Side-chain swaps in a nanobody against an ArsR family regulator

The target is an ArsR family transcriptional regulator from an unclassified Boseongicola.

Target sequence: MSSIKQLQRADARLVILRVLSQDRGYSANHRILRISIDQLAAITLNDDQVKEHLSWLEDRGAVTTDSVPPFTLAKLTDYGLSLAEGHATLDGVSRPRPDQL

Starting nanobody, numbered sequentially along the chain: EVQLQASGGGLVQAGGSLRLSCAASGRTFSRSDYAWFRQAPGKEREFVTAILGFSGSTSYTDSVKGRFTISRDNAKNTVYLEMNSLKPEDTAVYYCATDDGTRPYYDIEGNDPAYWGQGTQVTVSS

A model of the two together, with the target as the first chain:
């Protein structure tokens, strides 16, 4: 069985996708995402850990990233939007609850 | 500070059912993750199941999949473990546990959740 740590990683990734999906520009910087993960899922990450999640999602086509120091900017793709809305699934990303949609 | 109270254990025959409860107090329940662990005599404590606060995602150790169900009731600040088709090897002290997210989450794997309740004994006879 996966540890509770693996479940928390999947939740952090869903928070990222959900926050991006609710932004008018479908984008946010990594520091906003770090705060959101803490506020919504009670998961405390440092900047590098958030960036690792963004890289993981980018490798799988769910977001794109751009470095604008001191920030990493993330933008949602069409596939990432489908994950955030529960129309697609990805192993390693939690599924949204019906009441989150 | 979080306080957890597990209850509902008892003696049951193999094939029977029990429902464990874990009442939580002292913090916001709805965003916290909860887990059940168990410890049989002479064995190390082992993970049984977890439910996450944000997504409601659940995970189960292989030996209980299809037989155990974790759930939560945010109105009662309570997590439940429904145990069906119980086997003698499920005999253990069952603990509920939580982490409030104040640690980097990579630490939780090495030390398990930060807060633990008193255990409740489950005994399954043949």
């Amino acid at each position: 069985m996966s540890s509770i740590k693996q479940l928390q990683r999947a939740d952090a990734r869903l928070v990222i996708l959900r926050v991006l999906s609710q932004d008018r520009g479908y984008s946010a910087n990594h520091r906003i995402l770090r705060i959101s993960i803490d506020q919504l899922a009670a998961i405390t990450l440092n900047d590098d850990q958030v960036k690792e999640h963004l890289s993981w999602l980018e490798d799988r086509g769910a977001v794109t990233t751009d470095s604008v120091p001191p920030f990493t900017l993330a933008k949602l793709t069409d596939y990432g939007l489908s994950l955030a809305e529960g129309h697609a699934t990805l192993d390693g990303v939690s599924r949204p609850r019906p009441d989150q949609l | 500070e979080v306080q957890l109270q597990a209850s509902g254990g008892g003696l049951v025959q193999a094939g029977g059912s029990l429902r464990l409860s874990c009442a939580a107090s002292g913090r916001t329940f709805s965003r916290s993750d909860y887990a059940w662990f168990r410890q049989a005599p002479g064995k190390e404590r082992e993970f049984v199941t977890a439910i996450l606060g944000f997504s409601g995602s659940t995970s189960y150790t292989d030996s209980v999949k299809g037989r155990f169900t974790i759930s939560r009731d945010n109105a009662k600040n309570t997590v439940y473990l429904e145990m069906n088709s119980l086997k003698p090897e499920d005999t253990a002290v069952y603990y509920c546990a939580t982490d409030d997210g104040t640690r980097p989450y990579y630490d939780i794997e090495g030390n398990d959740p930060a807060y633990w309740g008193q255990g409740t004994q489950v005994t399954v006879s043949s």

All structures and outcomes here are computed predictions, and none has been tested experimentally.

The first trial swaps the binder's Ser55 to Phe in CDR2 and Tyr106 to Trp in CDR3. Ser55 hydrogen-bonds to target Asp11, while Tyr106 only grazes target Lys5. Introducing the pair decreases predicted affinity, and the starting sequence remains the working design. No reliable pose emerges. Phenylalanine has no hydroxyl to offer Asp11, a plausible cost, though the larger tryptophan may also contribute.

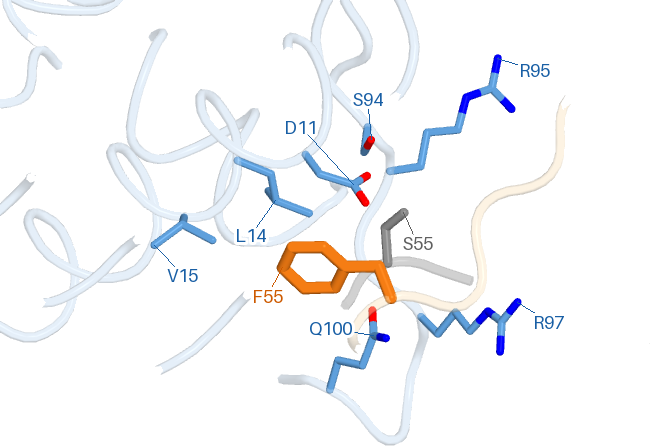
Ser55 to Phe near target Asp11, Leu14 and Arg97, with the old side chain gray, the new one orange and target residues blue. In every panel, a dashed line is a polar contact in that particular model; only those that persist from model to model count as bonds in the text.

The second trial makes two CDR3 swaps, Gly101 to Ser and Ile108 to Val. The glycine backbone hydrogen-bonds to target Thr44, and the isoleucine rests against target Ile4. The swaps are expected to leave affinity about the same and are not kept. Ser101 preserves the backbone bond and adds contact with target Ala42, while Val108 merely brushes Lys5. Either both changes matter little or they offset each other.

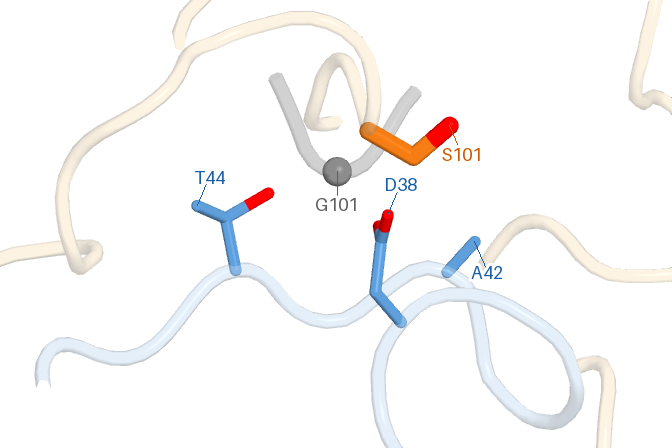
Gly101 to Ser, with target Asp38, Ala42 and Thr44.

The third trial swaps binder Ile108 to Asp alone, replacing the side chain that lies against target Ile4. Predicted affinity improves, and this becomes the working design. Asp108 has no persistent contact with the target, so direct interactions do not explain the gain. The hydrophobic contact at this position appears dispensable.

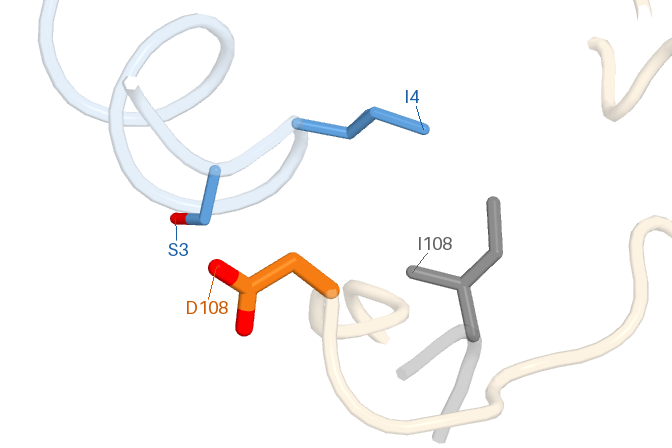
Ile108 to Asp beside target Ser3 and Ile4, with the old binder laid onto the new pose.

The fourth trial pairs Ser55 to Asp with Thr102 to Leu in CDR3. The binder's serine bonds to target Asp11 through both backbone and side chain, and the threonine lightly touches target Thr44. Computed affinity falls sharply, so the pair is dropped. The complex has no dependable pose. Replacing a hydrogen-bond donor with a carboxylate next to Asp11 probably causes repulsion, although the leucine's share is unknown.

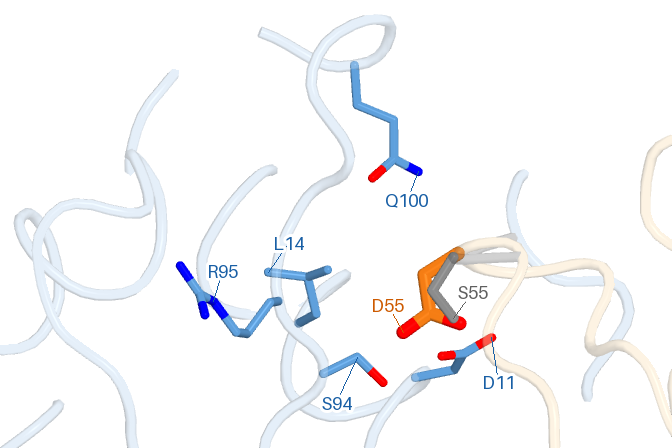
Ser55 to Asp near target Asp11, Ser94 and Arg95, with the variant laid onto the earlier design's pose.

The fifth trial swaps binder Leu52 to Tyr in CDR2 and Tyr106 to His. Leu52 nestles against Leu7, Gln8 and Asp11 of the target's first helix, whereas Tyr106 now has no lasting contact. The verdict on predicted binding is much worse, and the working design stands. The variant cannot be placed with confidence. An aromatic ring may fit poorly where leucine meets the helix, but the swaps are not separated.

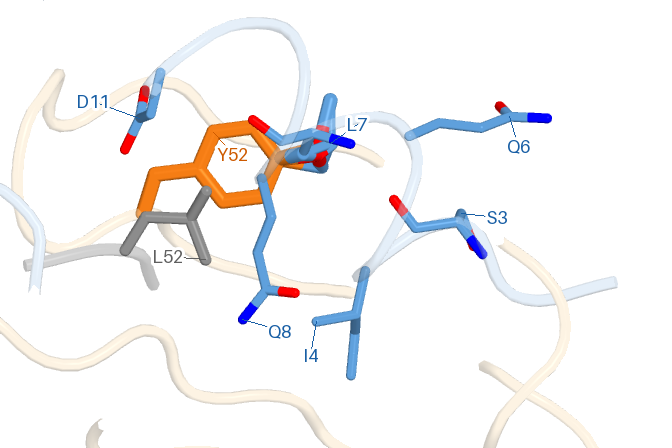
Leu52 to Tyr, with target Ile4, Leu7, Gln8 and Asp11.

The sixth trial combines Arg31 to Phe in CDR1 with Gly101 to Gln. The binder's arginine hydrogen-bonds to the backbone of target Asp38 and lies against Ala42, while the glycine bonds to Thr44. The predicted outcome is a loss of affinity, and neither swap is retained. Gln101 keeps the backbone bond and touches Ala42, as serine does, but Phe31 only skims target Leu40, Ala41 and Arg97. Losing arginine's hydrogen bond is the likelier cause.

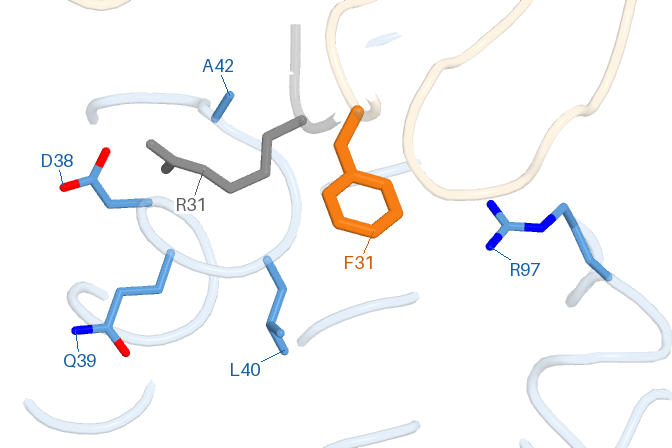
Arg31 to Phe, with target Asp38, Leu40, Ala42 and Arg97.

The seventh trial swaps only Ser57 to Arg in the binder's CDR2. This serine sits at the fringe of target Leu7, Asp11 and Ser94. Introducing arginine greatly decreases predicted affinity, and the serine stays. No credible pose is found, despite the nearby acidic Asp11. The long, charged side chain may lack room or be repelled by the arginines of the target loop around Ser94.

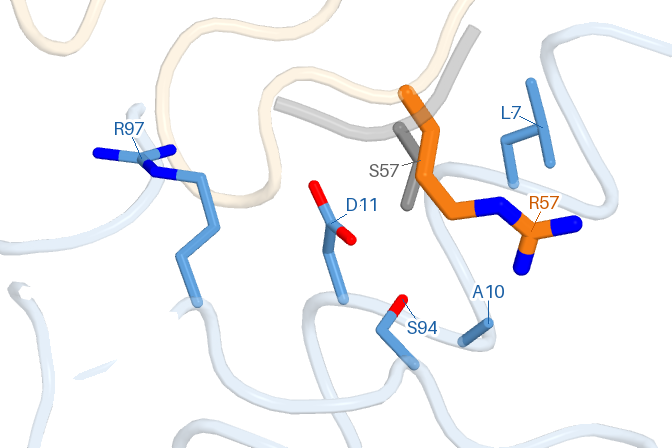
Ser57 to Arg, with target Leu7, Asp11, Ser94 and Arg97.

The eighth trial swaps binder Phe54 to Ile in CDR2 and Gly101 to Leu. The phenylalanine lies among target Asp11, Leu14, Val15, Leu40 and Ala41, with its backbone bonded to Gln100, and the glycine bonds to Thr44. The pair is expected to lower affinity and is set aside. Ile54 bonds through its backbone to Arg97 and Gln100 but no longer reaches Leu14 or Leu40, and binder Arg31 loses its bond to Asp38. Leu101 keeps the Thr44 bond and touches Ala42, which suggests that an underfilled pocket at position 54 is the main problem.

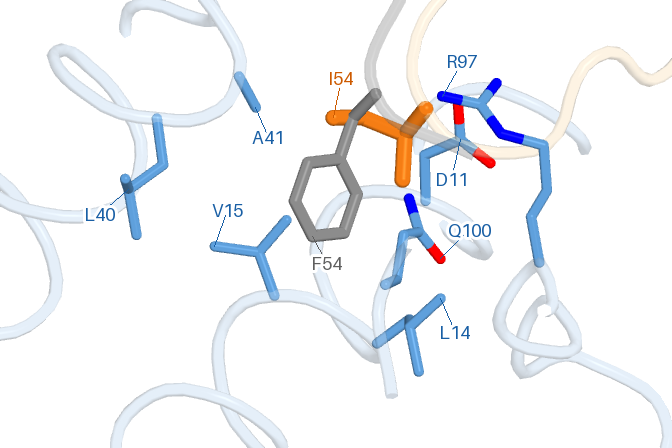
Phe54 to Ile, with target Leu14, Val15, Leu40 and Ala41.

The ninth trial swaps Thr102 to Ser and Tyr106 to Ser in CDR3. The binder's threonine grazes target Thr44, and the tyrosine has no stable partner. Predicted affinity improves greatly, and both swaps enter the working design. Ser102 makes no steady contact, but the Ser106 backbone hydrogen-bonds to target Lys5. Neighboring binder Tyr105 gains backbone bonds to target Thr44 and Gln49. Smaller side chains may let the loop settle closer, though neither swap can be credited alone.

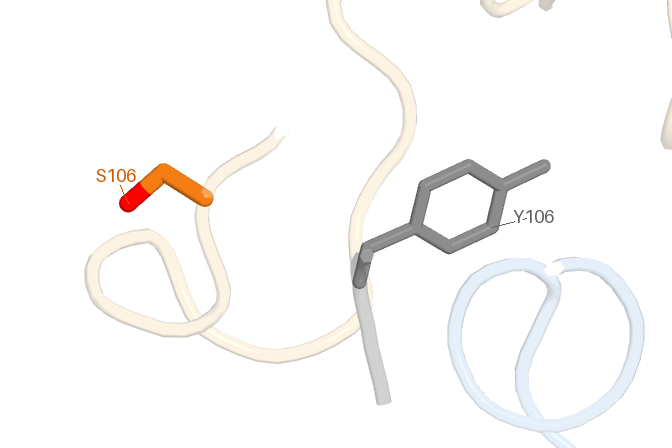
Tyr106 to Ser, with the old binder laid onto the new pose and no target residue close enough to be drawn.

The tenth trial pairs Leu52 to Ile with Pro113 to Ser in CDR3. The binder's leucine contacts target Leu7 and Asp11, and the proline rests on target Ile4. Computed affinity drops steeply, and the swaps are discarded. No trustworthy pose results. Isoleucine branches nearer the backbone and may fit the helix poorly, while serine gives up proline's rigidity and nonpolar surface. Either could be responsible.

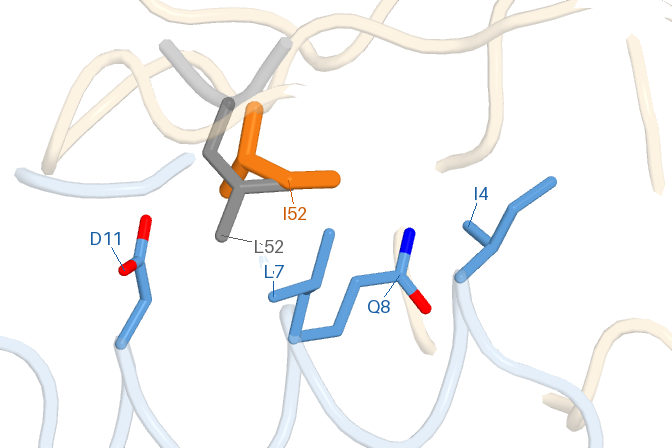
Leu52 to Ile, with target Ile4, Leu7, Gln8 and Asp11.

The eleventh trial swaps binder Ser55 to Asn alone, again at the residue whose backbone and side chain bond to target Asp11. Predicted binding worsens greatly, so Ser55 remains. The variant has no confident placement. Asparagine is neutral and can donate hydrogen bonds, so polarity alone appears insufficient here. The site probably depends on serine's small size and the position of its hydroxyl.

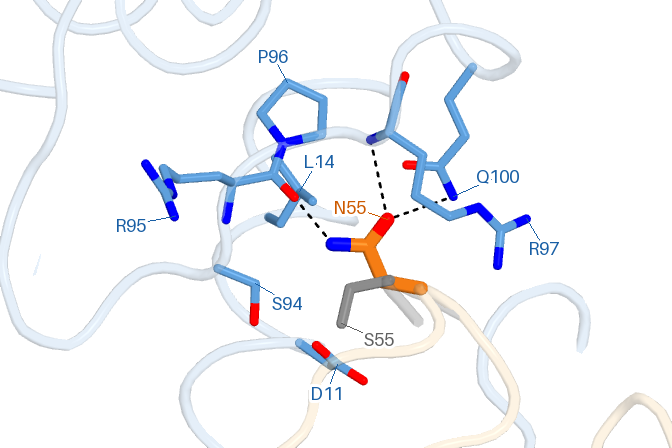
Ser55 to Asn, with target Asp11, Leu14, Ser94 and Arg97.

The twelfth trial combines Leu52 to Tyr with Ser57 to Met. The binder's leucine lies against target Leu7 and Asp11, and the serine just reaches Ser94. The predicted outcome is a large loss of affinity, leaving the working design unchanged. Again no reliable pose forms. The result echoes the earlier enlargements at both positions and is consistent with crowding along CDR2.

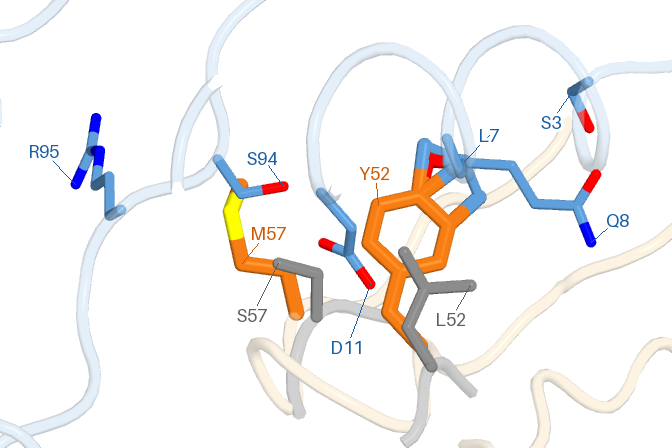
Leu52 to Tyr and Ser57 to Met, with target Leu7, Gln8, Asp11 and Ser94.

The thirteenth trial swaps Ser55 to Thr and Arg103 to Asn in CDR3. The binder's serine holds target Asp11, and the arginine brushes target Thr44. Introducing the pair sharply decreases predicted affinity, and it is not kept. Thr55 still hydrogen-bonds to Asp11 and touches Ser94, but its backbone bond is gone. Asn103 skims Thr44, Leu45 and Gln49, while binder Tyr105 gains contact with target His53 and loses its backbone pairing with Thr44. Disturbed backbone bonding in either loop could account for the loss.

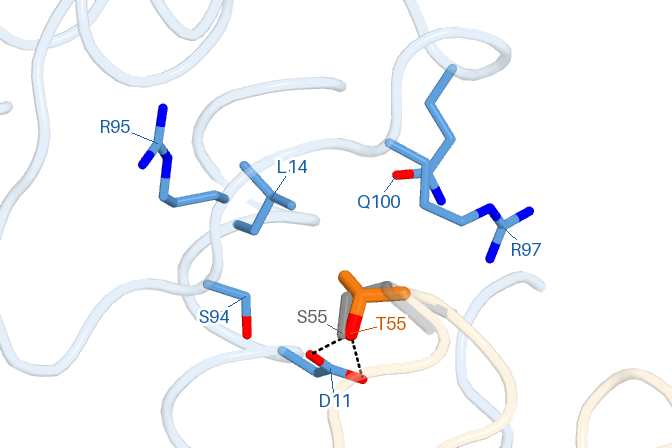
Ser55 to Thr, with target Asp11, Leu14, Ser94 and Arg95.

The fourteenth trial swaps binder Phe54 to Tyr and Asn111 to Asp in CDR3. Phe54 fills the target pocket around Leu14, Val15 and Leu40, with backbone bonds to Arg97 and Gln100, while Asn111 grazes Ser3 and Lys5. The pair is expected to raise affinity and joins the working design. Tyr54 retains all of phenylalanine's contacts, and Asp111 lightly touches Lys5. Elsewhere, binder Arg31 gains contact with Leu40, framework Phe47 meets Ser3, and Asp99 hydrogen-bonds to Gln8. A preserved ring and a negative charge near Lys5 may both help, but their effects are not separated.

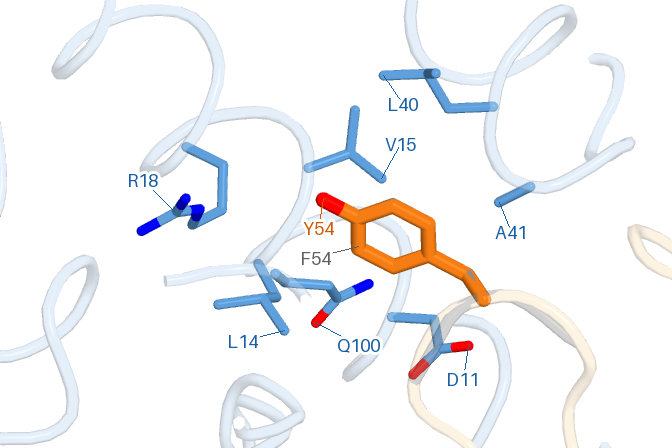
Phe54 to Tyr, with target Leu14, Val15, Arg18 and Leu40.

The fifteenth trial pairs binder Leu52 to Asn with Ser55 to Tyr. The leucine covers target Leu7, Gln8 and Asp11, and the serine bonds to Asp11. Predicted affinity is severely compromised, and the swaps are dropped. The pose shifts, with Tyr55 reaching Leu14, Val15 and Ala41 in the pocket that Tyr54 had filled. Binder Asn52 and Ser57 now bond to Asp11, but Arg31 loses its hold on target Asp38 and Leu40. The new contacts apparently cannot replace the original arrangement.

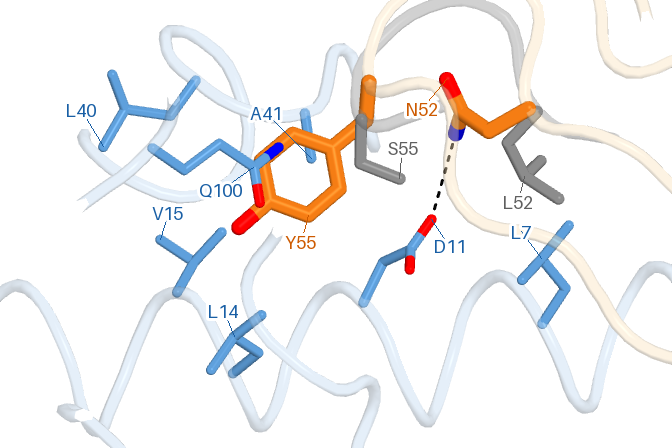
Ser55 to Tyr and Leu52 to Asn near target Leu7, Asp11 and Leu14, with the old binder laid onto the new pose.

The sixteenth trial swaps Arg31 to Tyr and Asp33 to Leu in CDR1. The binder's arginine bonds to the backbone of target Asp38 and Gln39 and lies against Leu40 and Ala42. The aspartate bonds to target Gln8 but sits near the like-charged Asp11. Computed affinity falls, and the working design stands. Tyr31 only brushes Ala41 and Ala42, while Leu33 rests on Ile4 and Gln8. Binder Ser32 takes up a bond to Gln8, and Tyr54 and Gly101 gain backbone bonds, but Phe47, Ala50 and Leu52 lose contacts with the target's amino-terminal segment. Those losses and the missing arginine bonds probably outweigh any relief of repulsion.

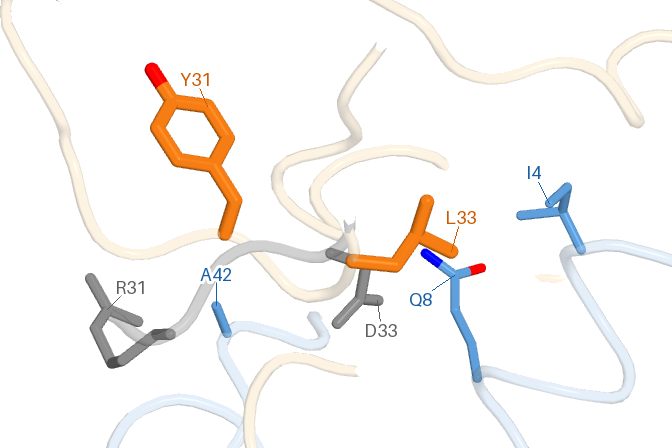
Arg31 to Tyr and Asp33 to Leu near target Ile4, Gln8 and Ala42, with the old binder laid onto the new pose.

The best design overall comes from the fourteenth trial and carries Phe54 to Tyr, Thr102 to Ser, Tyr106 to Ser, Ile108 to Asp and Asn111 to Asp. Its interface is modelled with confidence, and its predicted affinity is far better than that of the start.

Final sequence: EVQLQASGGGLVQAGGSLRLSCAASGRTFSRSDYAWFRQAPGKEREFVTAILGYSGSTSYTDSVKGRFTISRDNAKNTVYLEMNSLKPEDTAVYYCATDDGSRPYSDDEGDDPAYWGQGTQVTVSS

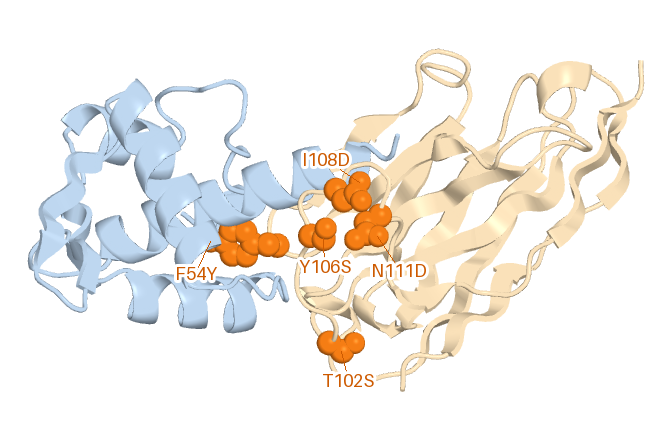
The final complex, with the target pale blue, the binder pale orange and the side chains that differ from the start as orange spheres.

The predictions favor a closely fitted CDR2, with an aromatic ring at binder position 54 in the pocket of target Leu14, Val15, Leu40 and Ala41, serine at 55 bonded to Asp11, leucine at 52 against the first helix, and a small residue at 57. In CDR1 they favor arginine at 31, donating hydrogen bonds to the backbone of target Asp38 and Gln39. In CDR3 they favor small serines at 102 and 106 around Tyr105, which lies against target Ile43 and Leu45 and pairs with the Thr44 backbone. The following stretch is best acidic in these models, with binder Asp107 and Glu109 forming salt bridges to target Arg9, and aspartates at 108 and 111. The changes to avoid are any of the tested replacements for Ser55 or Leu52, long side chains at 57, a smaller aliphatic residue at 54 and aromatics at 31, although much of this evidence comes from paired swaps.